# Editing an antibody Fv against a DUF2442 domain

The target is a DUF2442 domain-containing protein from Alphaproteobacteria, and the binder is an antibody Fv with heavy and light variable domains.

Target sequence: MSISAESVRFDQDQMWVSLSDGRVLGVPLAWFPRLMGASQAEREAVEISAFGLHWEGLDEDVSVAGLLSGRGDAGGIGGEAA

Starting design: VH: QVQLQESGPGLVEPSGTLSLTCAVSGGSISSEYKWTWVRQTPGTGLEWIGEIRHRGRTKYNPSLKSRVTISVDKSKNQFSLKLSSVIAADTAAYYCARRERTRYGFQYWGQGTLVTVSS VL: DIQMTQSPSSLSASVGDRVSITCRASQNIYNYLNWYQQKPGKAPKLLINAASSLESGVPSRVSGSGSGTDFTLTISSLQSEDFATYYCQQTYSTPRTFGQGTKVEIK

Here is the predicted structure of the unmutated complex.
Amino acid sequence: MSISAESVRFDQDQMWVSLSDGRVLGVPLAWFPRLMGASQAEREAVEISAFGLHWEGLDEDVSVAGLLSGRGDAGGIGGEAA
Amino acid sequence: QVQLQESGPGLVEPSGTLSLTCAVSGGSISSEYKWTWVRQTPGTGLEWIGEIRHRGRTKYNPSLKSRVTISVDKSKNQFSLKLSSVIAADTAAYYCARRERTRYGFQYWGQGTLVTVSS
Amino acid sequence: DIQMTQSPSSLSASVGDRVSITCRASQNIYNYLNWYQQKPGKAPKLLINAASSLESGVPSRVSGSGSGTDFTLTISSLQSEDFATYYCQQTYSTPRTFGQGTKVEIK
């Protein structure tokens, strides 16, 4: 019964993540340097899983749970806070 | 609790193939993780060899890419390392490790196994 | 490849001392930096994730700071179990690379 991403789209400053509960989450690309520095084609090459968004070509992974719990530079904080 | 255990021959002849298996218990090889090999010598320190995800996609250290193959066998809950054409400099302790894809660091490591390349 | 350079290579210290270990990356790696502790005959143990996030079970006397190219691991009051070798690791790009290590020895 966890919330997951269903789709994502990009503008020049943000990505917009559509969630399974109907919300759309706006996320600054600046939070993820590898996404911020990427081309539109590289950003759109995303794999969506039950737990997050994955860019194998950019070596970047974003946790949906991490986005929902808070933010900032939320990359690398996926599972459990220290 | 997940545990990782390396196994394989501890002695390999020069020009042969180093072959190791990492058995995973207390958890499964799944889409949440990257599965990693790292080696260590007193002279070269810790060196990342490469990583694999559960469906087989790999990334390798360019320094080893021509000689390395990492593979996964989900039915056995194992992943493996093959390093061909070994030389004395490949003598090292070899570790397997697991990284949660949404984290940076490697949280779980095997105990390590020493592999010696000697004639 | 991104080179990681640690300083010092070794240090001698006593229980209760404050020690700091630095790690410099050859280019901007933002906060994609981890710290590990390793004792003889054992695998590395993750201490710090993402430059400053303390892993579960790691004592609060251990801390990490920095971003970009310069990072510091600090142990505020050294205990007997802290004598080990410490490694930084960048995960901004492949290959993932480690610093050469800093051995912390009892004086």
């Amino acid at each position: 019964m966890s919330i997951s991403a269903e789709s994502v789209r990009f503008d020049q400053d943000q990505m917009w993540v559509s969630l399974s509960d109907g919300r759309v989450l706006g996320v600054p690309l600046a939070w993820f340097p590898r996404l911020m520095g990427a081309s539109q084609a590289e950003r759109e090459a995303v794999e969506i899983s039950a737990f997050g968004l994955h860019w194998e070509g950019l070596d970047e992974d974003v946790s949906v749970a991490g986005l929902l719990s808070g933010r900032g530079d939320a990359g690398g904080i996926g599972g459990e806070a220290a | 609790q997940v545990q990782l255990q390396e196994s394989g021959p501890g002695l390999v002849e020069p020009s042969g193939t180093l072959s190791l298996t990492c058995a995973v218990s207390g958890g499964s090889i799944s889409s949440e993780y990257k599965w990693t090999w790292v080696r260590q010598t007193p002279g070269t320190g810790l060196e990342w060899i490469g990583e694999i995800r559960h469906r087989g996609r790999t990334k390798y250290n360019p320094s080893l890419k021509s000689r390395v193959t990492i593979s996964v066998d989900k039915s056995k809950n194992q992943f493996s390392l093959k390093l061909s054409s070994v030389i004395a400099a490949d003598t090292a302790a070899y570790y397997c490790a697991r990284r949660e894809r949404t984290r940076y660091g490697f949280q779980y490591w095997g105990q390590g196994t020493l592999v010696t390349v000697s004639s | 490849d991104i080179q990681m350079t640690q300083s010092p290579s070794s240090l001698s210290a006593s229980v209760g001392d404050r020690v700091s270990i630095t790690c410099r990356a050859s280019q901007n790696i933002y906060n994609y930096l981890n710290w590990y502790q390793q004792k003889p005959g054992k695998a590395p143990k993750l201490l710090i994730n993402a430059a400053s996030s303390l892993e579960s079970g790691v004592p609060s006397r251990v801390s990490g700071s920095g971003s970009g190219t310069d990072f510091t691991l600090t142990i505020s009051s050294l205990q007997s179990e802290d004598f080990a070798t410490y490694y930084c690791q960048q995960t901004y790009s492949t290959p993932r690379t480690f610093g050469q290590g800093t051995k912390v020895e009892i004086k």

The target site includes an acidic surface formed by strand residues Glu47, Asp59, Glu60 and Asp61 and helical Glu56. Phe51, Gly52, His54, Val62 and Ser63 offer packing surface, while a helical stretch presents Pro33 and Arg34. In the starting design, which is the first lead, the heavy chain meets the acids with arginines and lysines, and light-chain tyrosines cover the helical stretch.

Numbering is sequential along each chain, not by an antibody convention. All structures and binding effects here are computed predictions, not laboratory measurements.

## Design 1: heavy S31L

Heavy S31L, in CDR-H1, leaves predicted affinity about the same. Neither serine nor leucine holds a steady contact with the target, so the added hydrophobic surface appears to have no partner. The edit is not kept.

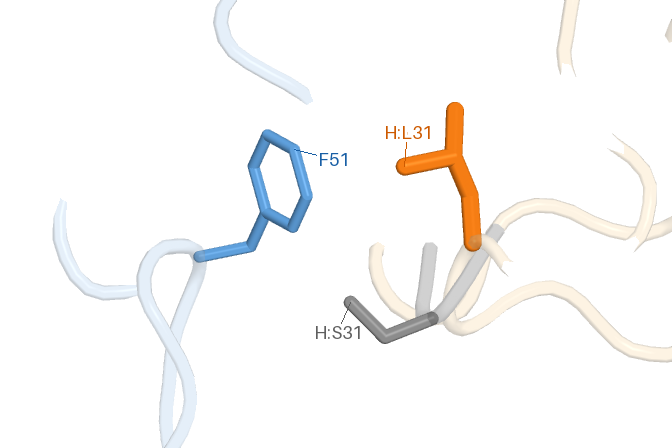
Heavy S31L near target Phe51, with the old side chain in gray, the new one in orange and the target in blue. Here and below, any dashes link polar atoms that lie close in one sampled model; the text goes by what most predictions agree on, which may be fewer bonds.

## Design 2: heavy K59I

Computed binding holds level with heavy K59I, in CDR-H2. The lysine forms salt bridges with target Glu56 and Asp59 and hydrogen-bonds to the Glu56 backbone, all of which isoleucine gives up. The pose shifts, and heavy Arg53 and Arg99 pair with Asp59, which may compensate. The current lead keeps lysine.

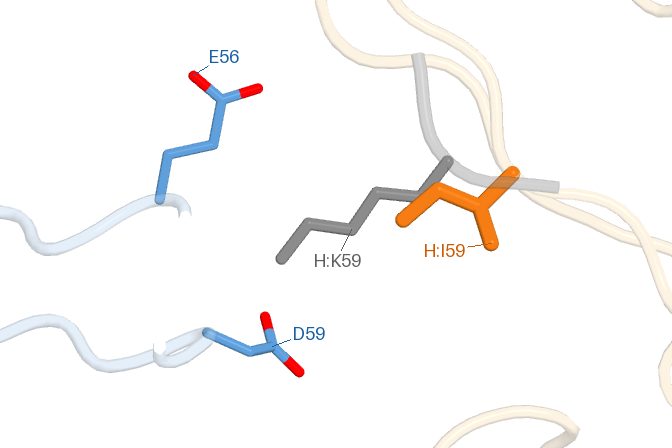
Heavy K59I with target Glu56 and Asp59.

## Design 3: light R96M

Light R96M, in CDR-L3, is disfavored by the calculation. The arginine lies near the like charge of target Arg34, but also forms a salt bridge with target Asp59. Neutral methionine can neither repel the one nor pair with the other. The bridge may outweigh the repulsion, although the variant cannot be placed reliably enough to confirm this. Arginine stays.

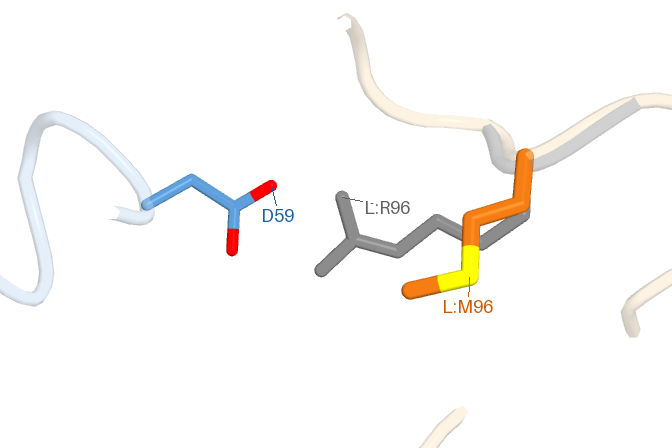
Light R96M laid onto the earlier design's pose, with target Asp59.

## Design 4: light Y30F

Light Y30F, in CDR-L1, makes little difference to predicted affinity. Both rings rest against target Pro33, suggesting that the hydroxyl adds little to this contact. The current lead is unchanged.

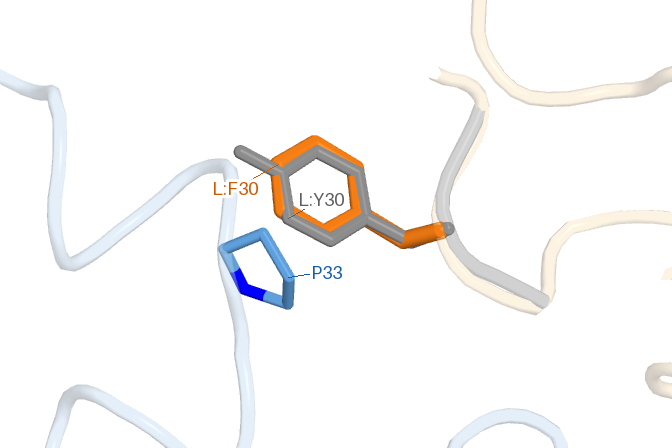
Light Y30F beside target Pro33.

## Design 5: heavy E51L and light S93A

Together, heavy E51L in CDR-H2 and light S93A in CDR-L3 are neutral in the calculation. Leucine removes a negative charge close to target Asp59, and alanine drops a glancing contact with the same residue. Any relief may be offset elsewhere: heavy Lys34 and Arg57 gain salt bridges, but heavy Arg101 loses those to target Glu56 and Asp61. Neither edit is kept.

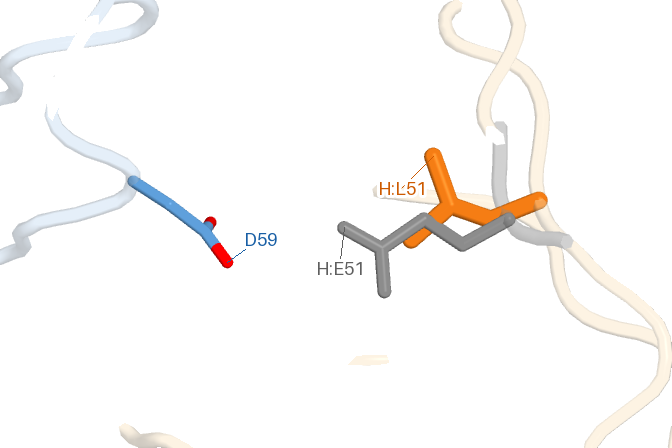
Heavy E51L beside target Asp59.

## Design 6: heavy R57T and heavy T102F

With heavy R57T in CDR-H2 and heavy T102F in CDR-H3, predicted affinity is higher. Thr57 keeps the arginine's contact with target Glu56 and adds a hydrogen bond. At heavy 102, threonine touches target Asp61, Val62 and Ser63, whereas phenylalanine also reaches Phe51, Gly52, His54 and Glu80. The pose shifts, and heavy Arg99 pairs with target Asp59 while approaching target Arg34.

A broad ring lying across the strands is a plausible source of the gain, but this design does not separate the edits. Both enter the current lead.

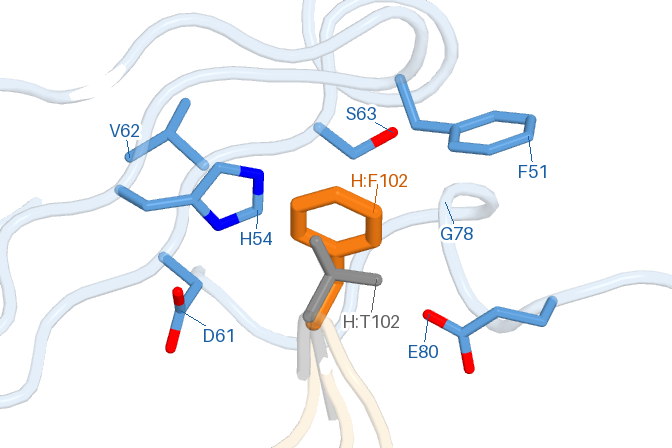
Heavy T102F among target Phe51, His54, Asp61, Val62, Ser63 and Glu80.

## Design 7: heavy Y33K and heavy R55K

Heavy Y33K in CDR-H1 and heavy R55K in CDR-H2 leave computed binding essentially where it is. Lys33 replaces the tyrosine's packing against target Glu80 with a salt bridge, while Lys55 loses the arginine's bridge to target Glu47. The changes may cancel, and neither is carried forward.

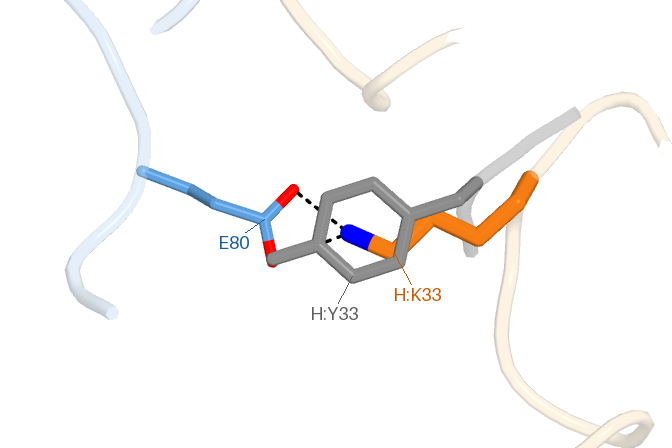
Heavy Y33K with target Glu80.

## Design 8: light Y32D

Light Y32D, in CDR-L1, brings a predicted loss. The tyrosine lies against target Pro33 and Arg34 and hydrogen-bonds to Glu60 and the Arg34 backbone. Aspartate offers only a salt bridge to Arg34, and heavy Tyr104 also loses its hydrogen bond to target Glu60. A charge pair seems a poor substitute for a ring that links the helical stretch to the acidic strand. Tyrosine stays.

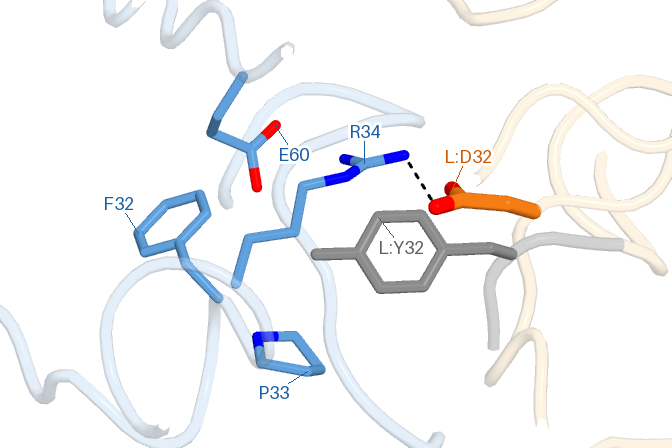
Light Y32D with target Phe32, Pro33, Arg34 and Glu60.

## Design 9: heavy R99Y

Computed binding goes up with heavy R99Y, in CDR-H3. The arginine forms salt bridges with target Asp59 and Asp61 but sits near the positive charge of target Arg34. Tyrosine makes no lasting target contact, so the benefit is probably indirect, through less repulsion or better placement of its neighbors.

Heavy Lys34 and Lys59 now pair with target Glu56, and heavy Arg101 regains contact with target His54, although heavy Thr57 loses its hydrogen bond. The edit joins the current lead.

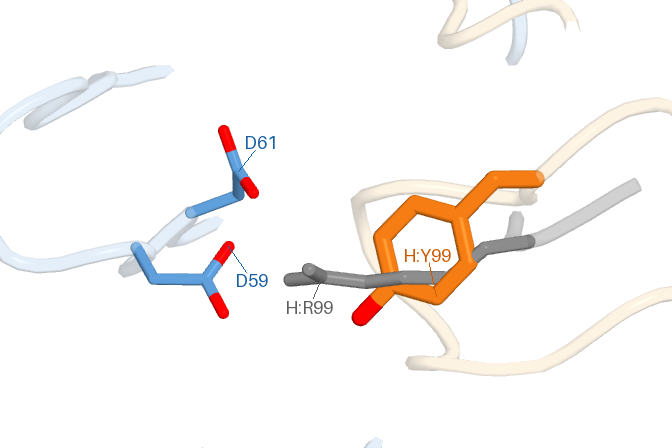
Heavy R99Y with target Asp59 and Asp61.

## Design 10: light Y92F

Predicted affinity is about unchanged by light Y92F, in CDR-L3. Either residue lays its ring against target Arg34 and hydrogen-bonds to it through the binder backbone, so neither contact needs the hydroxyl. The current lead retains tyrosine.

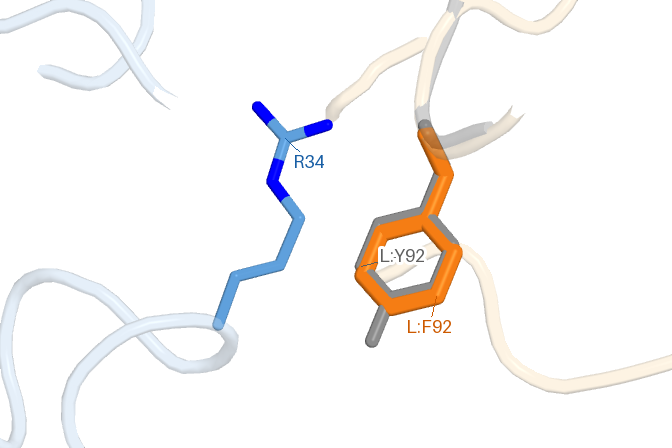
Light Y92F beside target Arg34.

## Design 11: light Y30M and light Y92Q

Light Y30M with light Y92Q gives lower predicted affinity. Met30 still touches target Pro33 and also reaches Arg34. Gln92 keeps the backbone hydrogen bond to target Arg34 but loses the ring's packing, and neighboring light Thr91 loses its own backbone bond to that arginine. A looser hold on Arg34 could explain the result, though the methionine may contribute. Both edits are dropped.

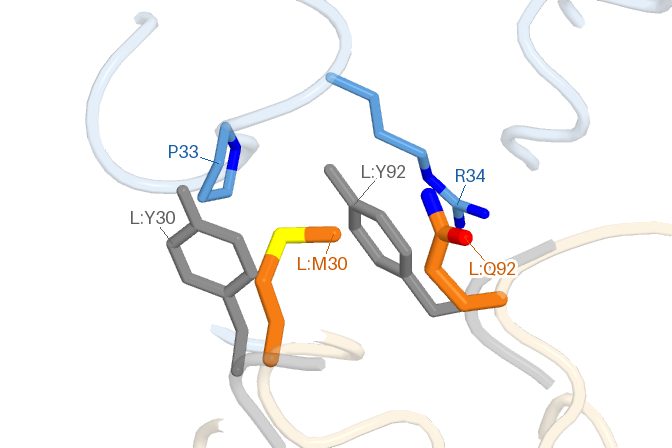
Light Y92Q and Y30M with target Pro33 and Arg34.

## Design 12: light N31Y

Light N31Y, in CDR-L1, is favored by the calculation. Asparagine only grazes target Ala74. Tyrosine lies against target Pro33, Ala74 and Gly75 and hydrogen-bonds to the backbone of target Trp31. Its length and polar tip appear well suited to spanning the helical stretch and the nearby loop. Light Tyr32 also regains contact with Pro33, while heavy Lys59 loses its bridge to target Glu56. This design becomes the current lead.

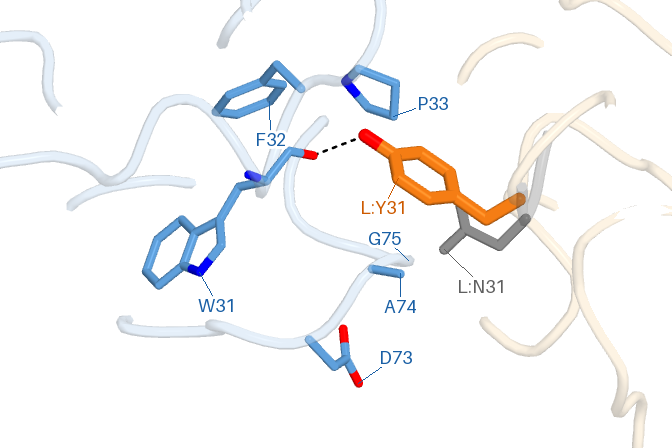
Light N31Y among target Trp31, Pro33, Ala74 and Gly75.

## Design 13: light S53A

Light S53A, in CDR-L2, yields neither a predicted gain nor a loss. Serine only brushes target Arg71, and alanine has no steady contact, consistent with a peripheral position. The edit is not adopted.

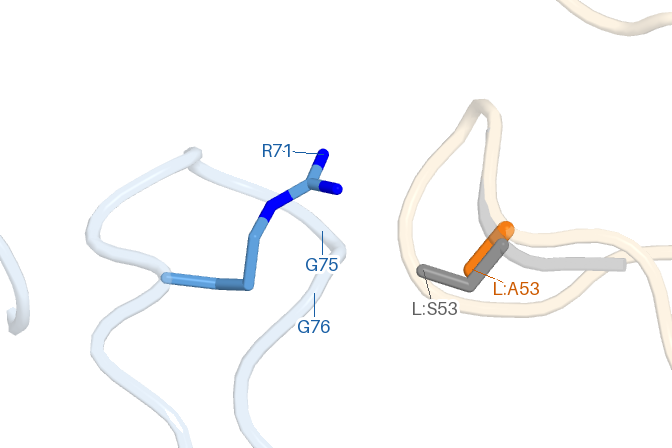
Light S53A near target Arg71, Gly75 and Gly76.

## Design 14: heavy F102I and heavy R103Y

With heavy F102I and heavy R103Y, both in CDR-H3, computed binding goes down. Of the broad target patch under phenylalanine, isoleucine touches only Ser63. Tyr103 loses the arginine's faint contacts with target Gly78 and Gly79. The larger contact change is at 102, suggesting that a branched aliphatic group cannot replace the flat ring, but the edits are not tested apart. The current lead stands.

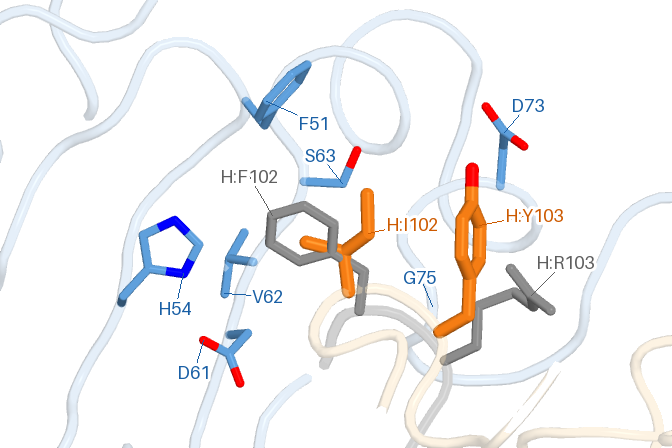
Heavy F102I and R103Y with target Phe51, His54, Asp61, Val62, Ser63, Asp73 and Gly75.

## Design 15: heavy Y104W and light Y30M

Heavy Y104W, in CDR-H3, combined with light Y30M produces a large predicted loss. Tyr104 packs against target Glu60 and hydrogen-bonds to both Glu60 and the Asp61 backbone. The bulkier tryptophan keeps only the bond to Glu60. Light Met30 preserves contact with target Pro33, so the contacts point toward a poor tryptophan fit. However, both designs containing Y30M lose predicted affinity, and its share is unresolved. Neither edit is kept.

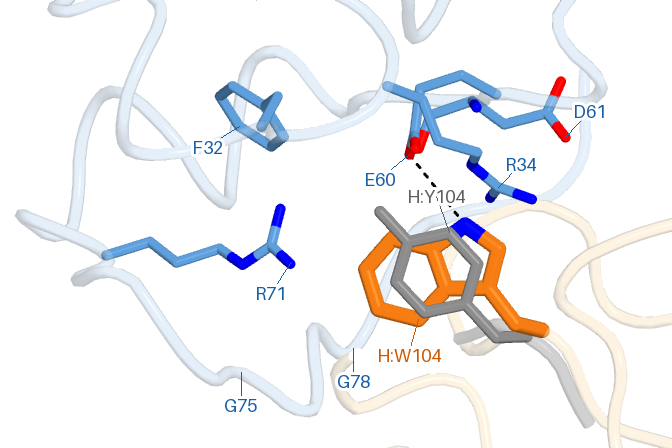
Heavy Y104W among target Phe32, Arg34, Glu60, Asp61 and Arg71.

## Design 16: heavy F102G and light Y31N

After heavy F102G and light Y31N, predicted affinity is far lower. Glycine has no side chain to cover the strands and scarcely reaches target Asp61. The restored asparagine hydrogen-bonds to the backbone of target Asp73 but gives up the tyrosine's packing and its bond to target Trp31. The pose shifts, and heavy Lys34 and Arg101 lose their bridges to target Glu56. Both ring removals probably contribute, and neither is carried forward.

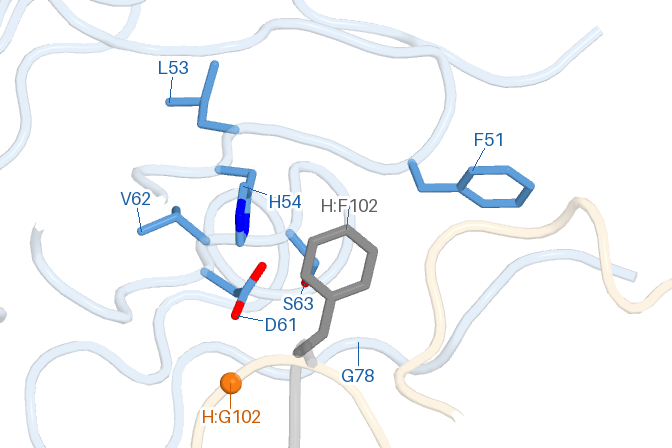
Heavy F102G with target Phe51, His54, Asp61, Val62 and Ser63.

## Design 17: heavy F102S and light Y31T

The pairing of heavy F102S and light Y31T is strongly disfavored by the calculation. Serine contacts only target Ser63, and threonine makes only a hydrogen bond to the backbone of target Ala74. The pose shifts, with light Tyr32 leaving target Pro33 and touching Ala74. Small polar side chains apparently cannot cover the surfaces that the rings occupy. The current lead keeps both rings.

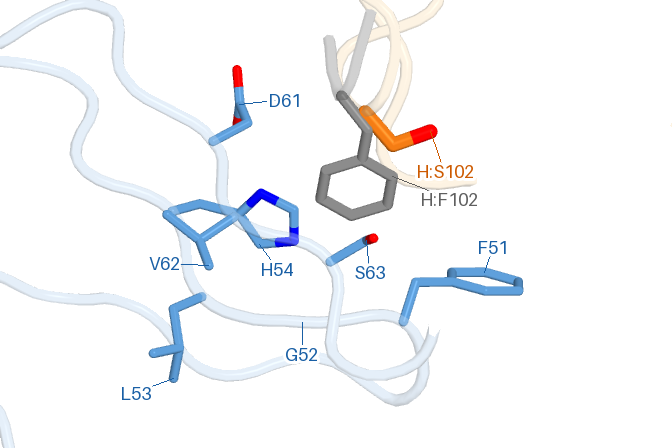
Heavy F102S with target Phe51, Gly52, His54, Asp61, Val62 and Ser63.

## Design 18: heavy F102D

Heavy F102D alone lowers computed binding. Aspartate makes only marginal contact with target Ser63, and heavy Lys34 and Arg101 lose their salt bridges to target Glu56. Negative charge near target Asp61 may hurt, but lost packing is the feature shared with the isoleucine, glycine and serine variants. Phenylalanine stays.

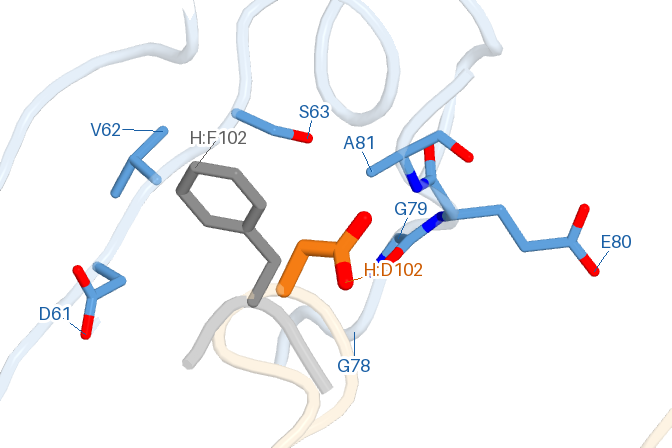
Heavy F102D near target Asp61, Val62, Ser63 and Glu80.

## Heavy R57T, R99Y and T102F with light N31Y

Design 12 is the best overall. It carries these four edits, its predicted affinity is far higher than that of the starting design, and its interface is modelled with confidence.

Final sequence: VH: QVQLQESGPGLVEPSGTLSLTCAVSGGSISSEYKWTWVRQTPGTGLEWIGEIRHRGTTKYNPSLKSRVTISVDKSKNQFSLKLSSVIAADTAAYYCARYERFRYGFQYWGQGTLVTVSS VL: DIQMTQSPSSLSASVGDRVSITCRASQNIYYYLNWYQQKPGKAPKLLINAASSLESGVPSRVSGSGSGTDFTLTISSLQSEDFATYYCQQTYSTPRTFGQGTKVEIK

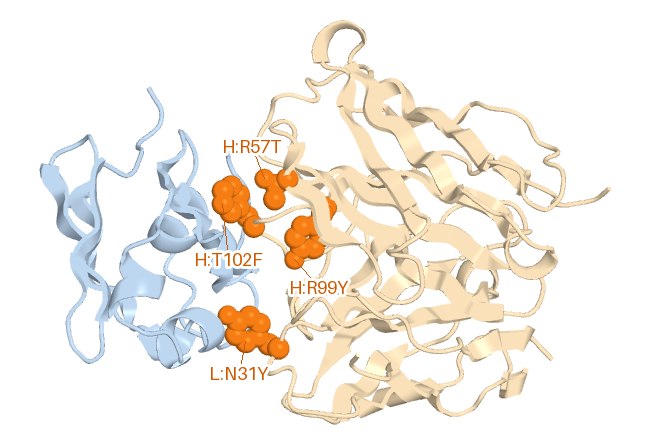
The whole final complex, with the target in pale blue, the binder in pale orange and side chains that differ from the start as orange spheres.

## What this target wants from a binder

The predictions favor aromatic coverage of two target patches. Phenylalanine at heavy 102 spans Phe51, Gly52, His54 and Asp61 through Ser63. Tyrosine at light 31 links Trp31 and Pro33 to Ala74 and Gly75. Alongside them, light Tyr32 and heavy Tyr104 combine packing with hydrogen bonds to target Glu60. At light 30 and 92, tyrosine and phenylalanine serve about equally.

For the target's acids, the favored design supplies positive side chains at heavy Lys34, Arg53 and Arg101 and light Arg96. Not every salt bridge helps, however: heavy Lys59 is replaceable, and tyrosine is preferred to arginine at heavy 99, near target Arg34.

The predictions argue against aspartate at heavy 102 or light 32, and against methionine at light 96. Paired edits also caution, less specifically, against small or aliphatic residues at heavy 102, short polar ones at light 31, tryptophan at heavy 104, and removing the rings at light 30 and 92. The peripheral edits tried at heavy 31 and light 53 offer no predicted gain.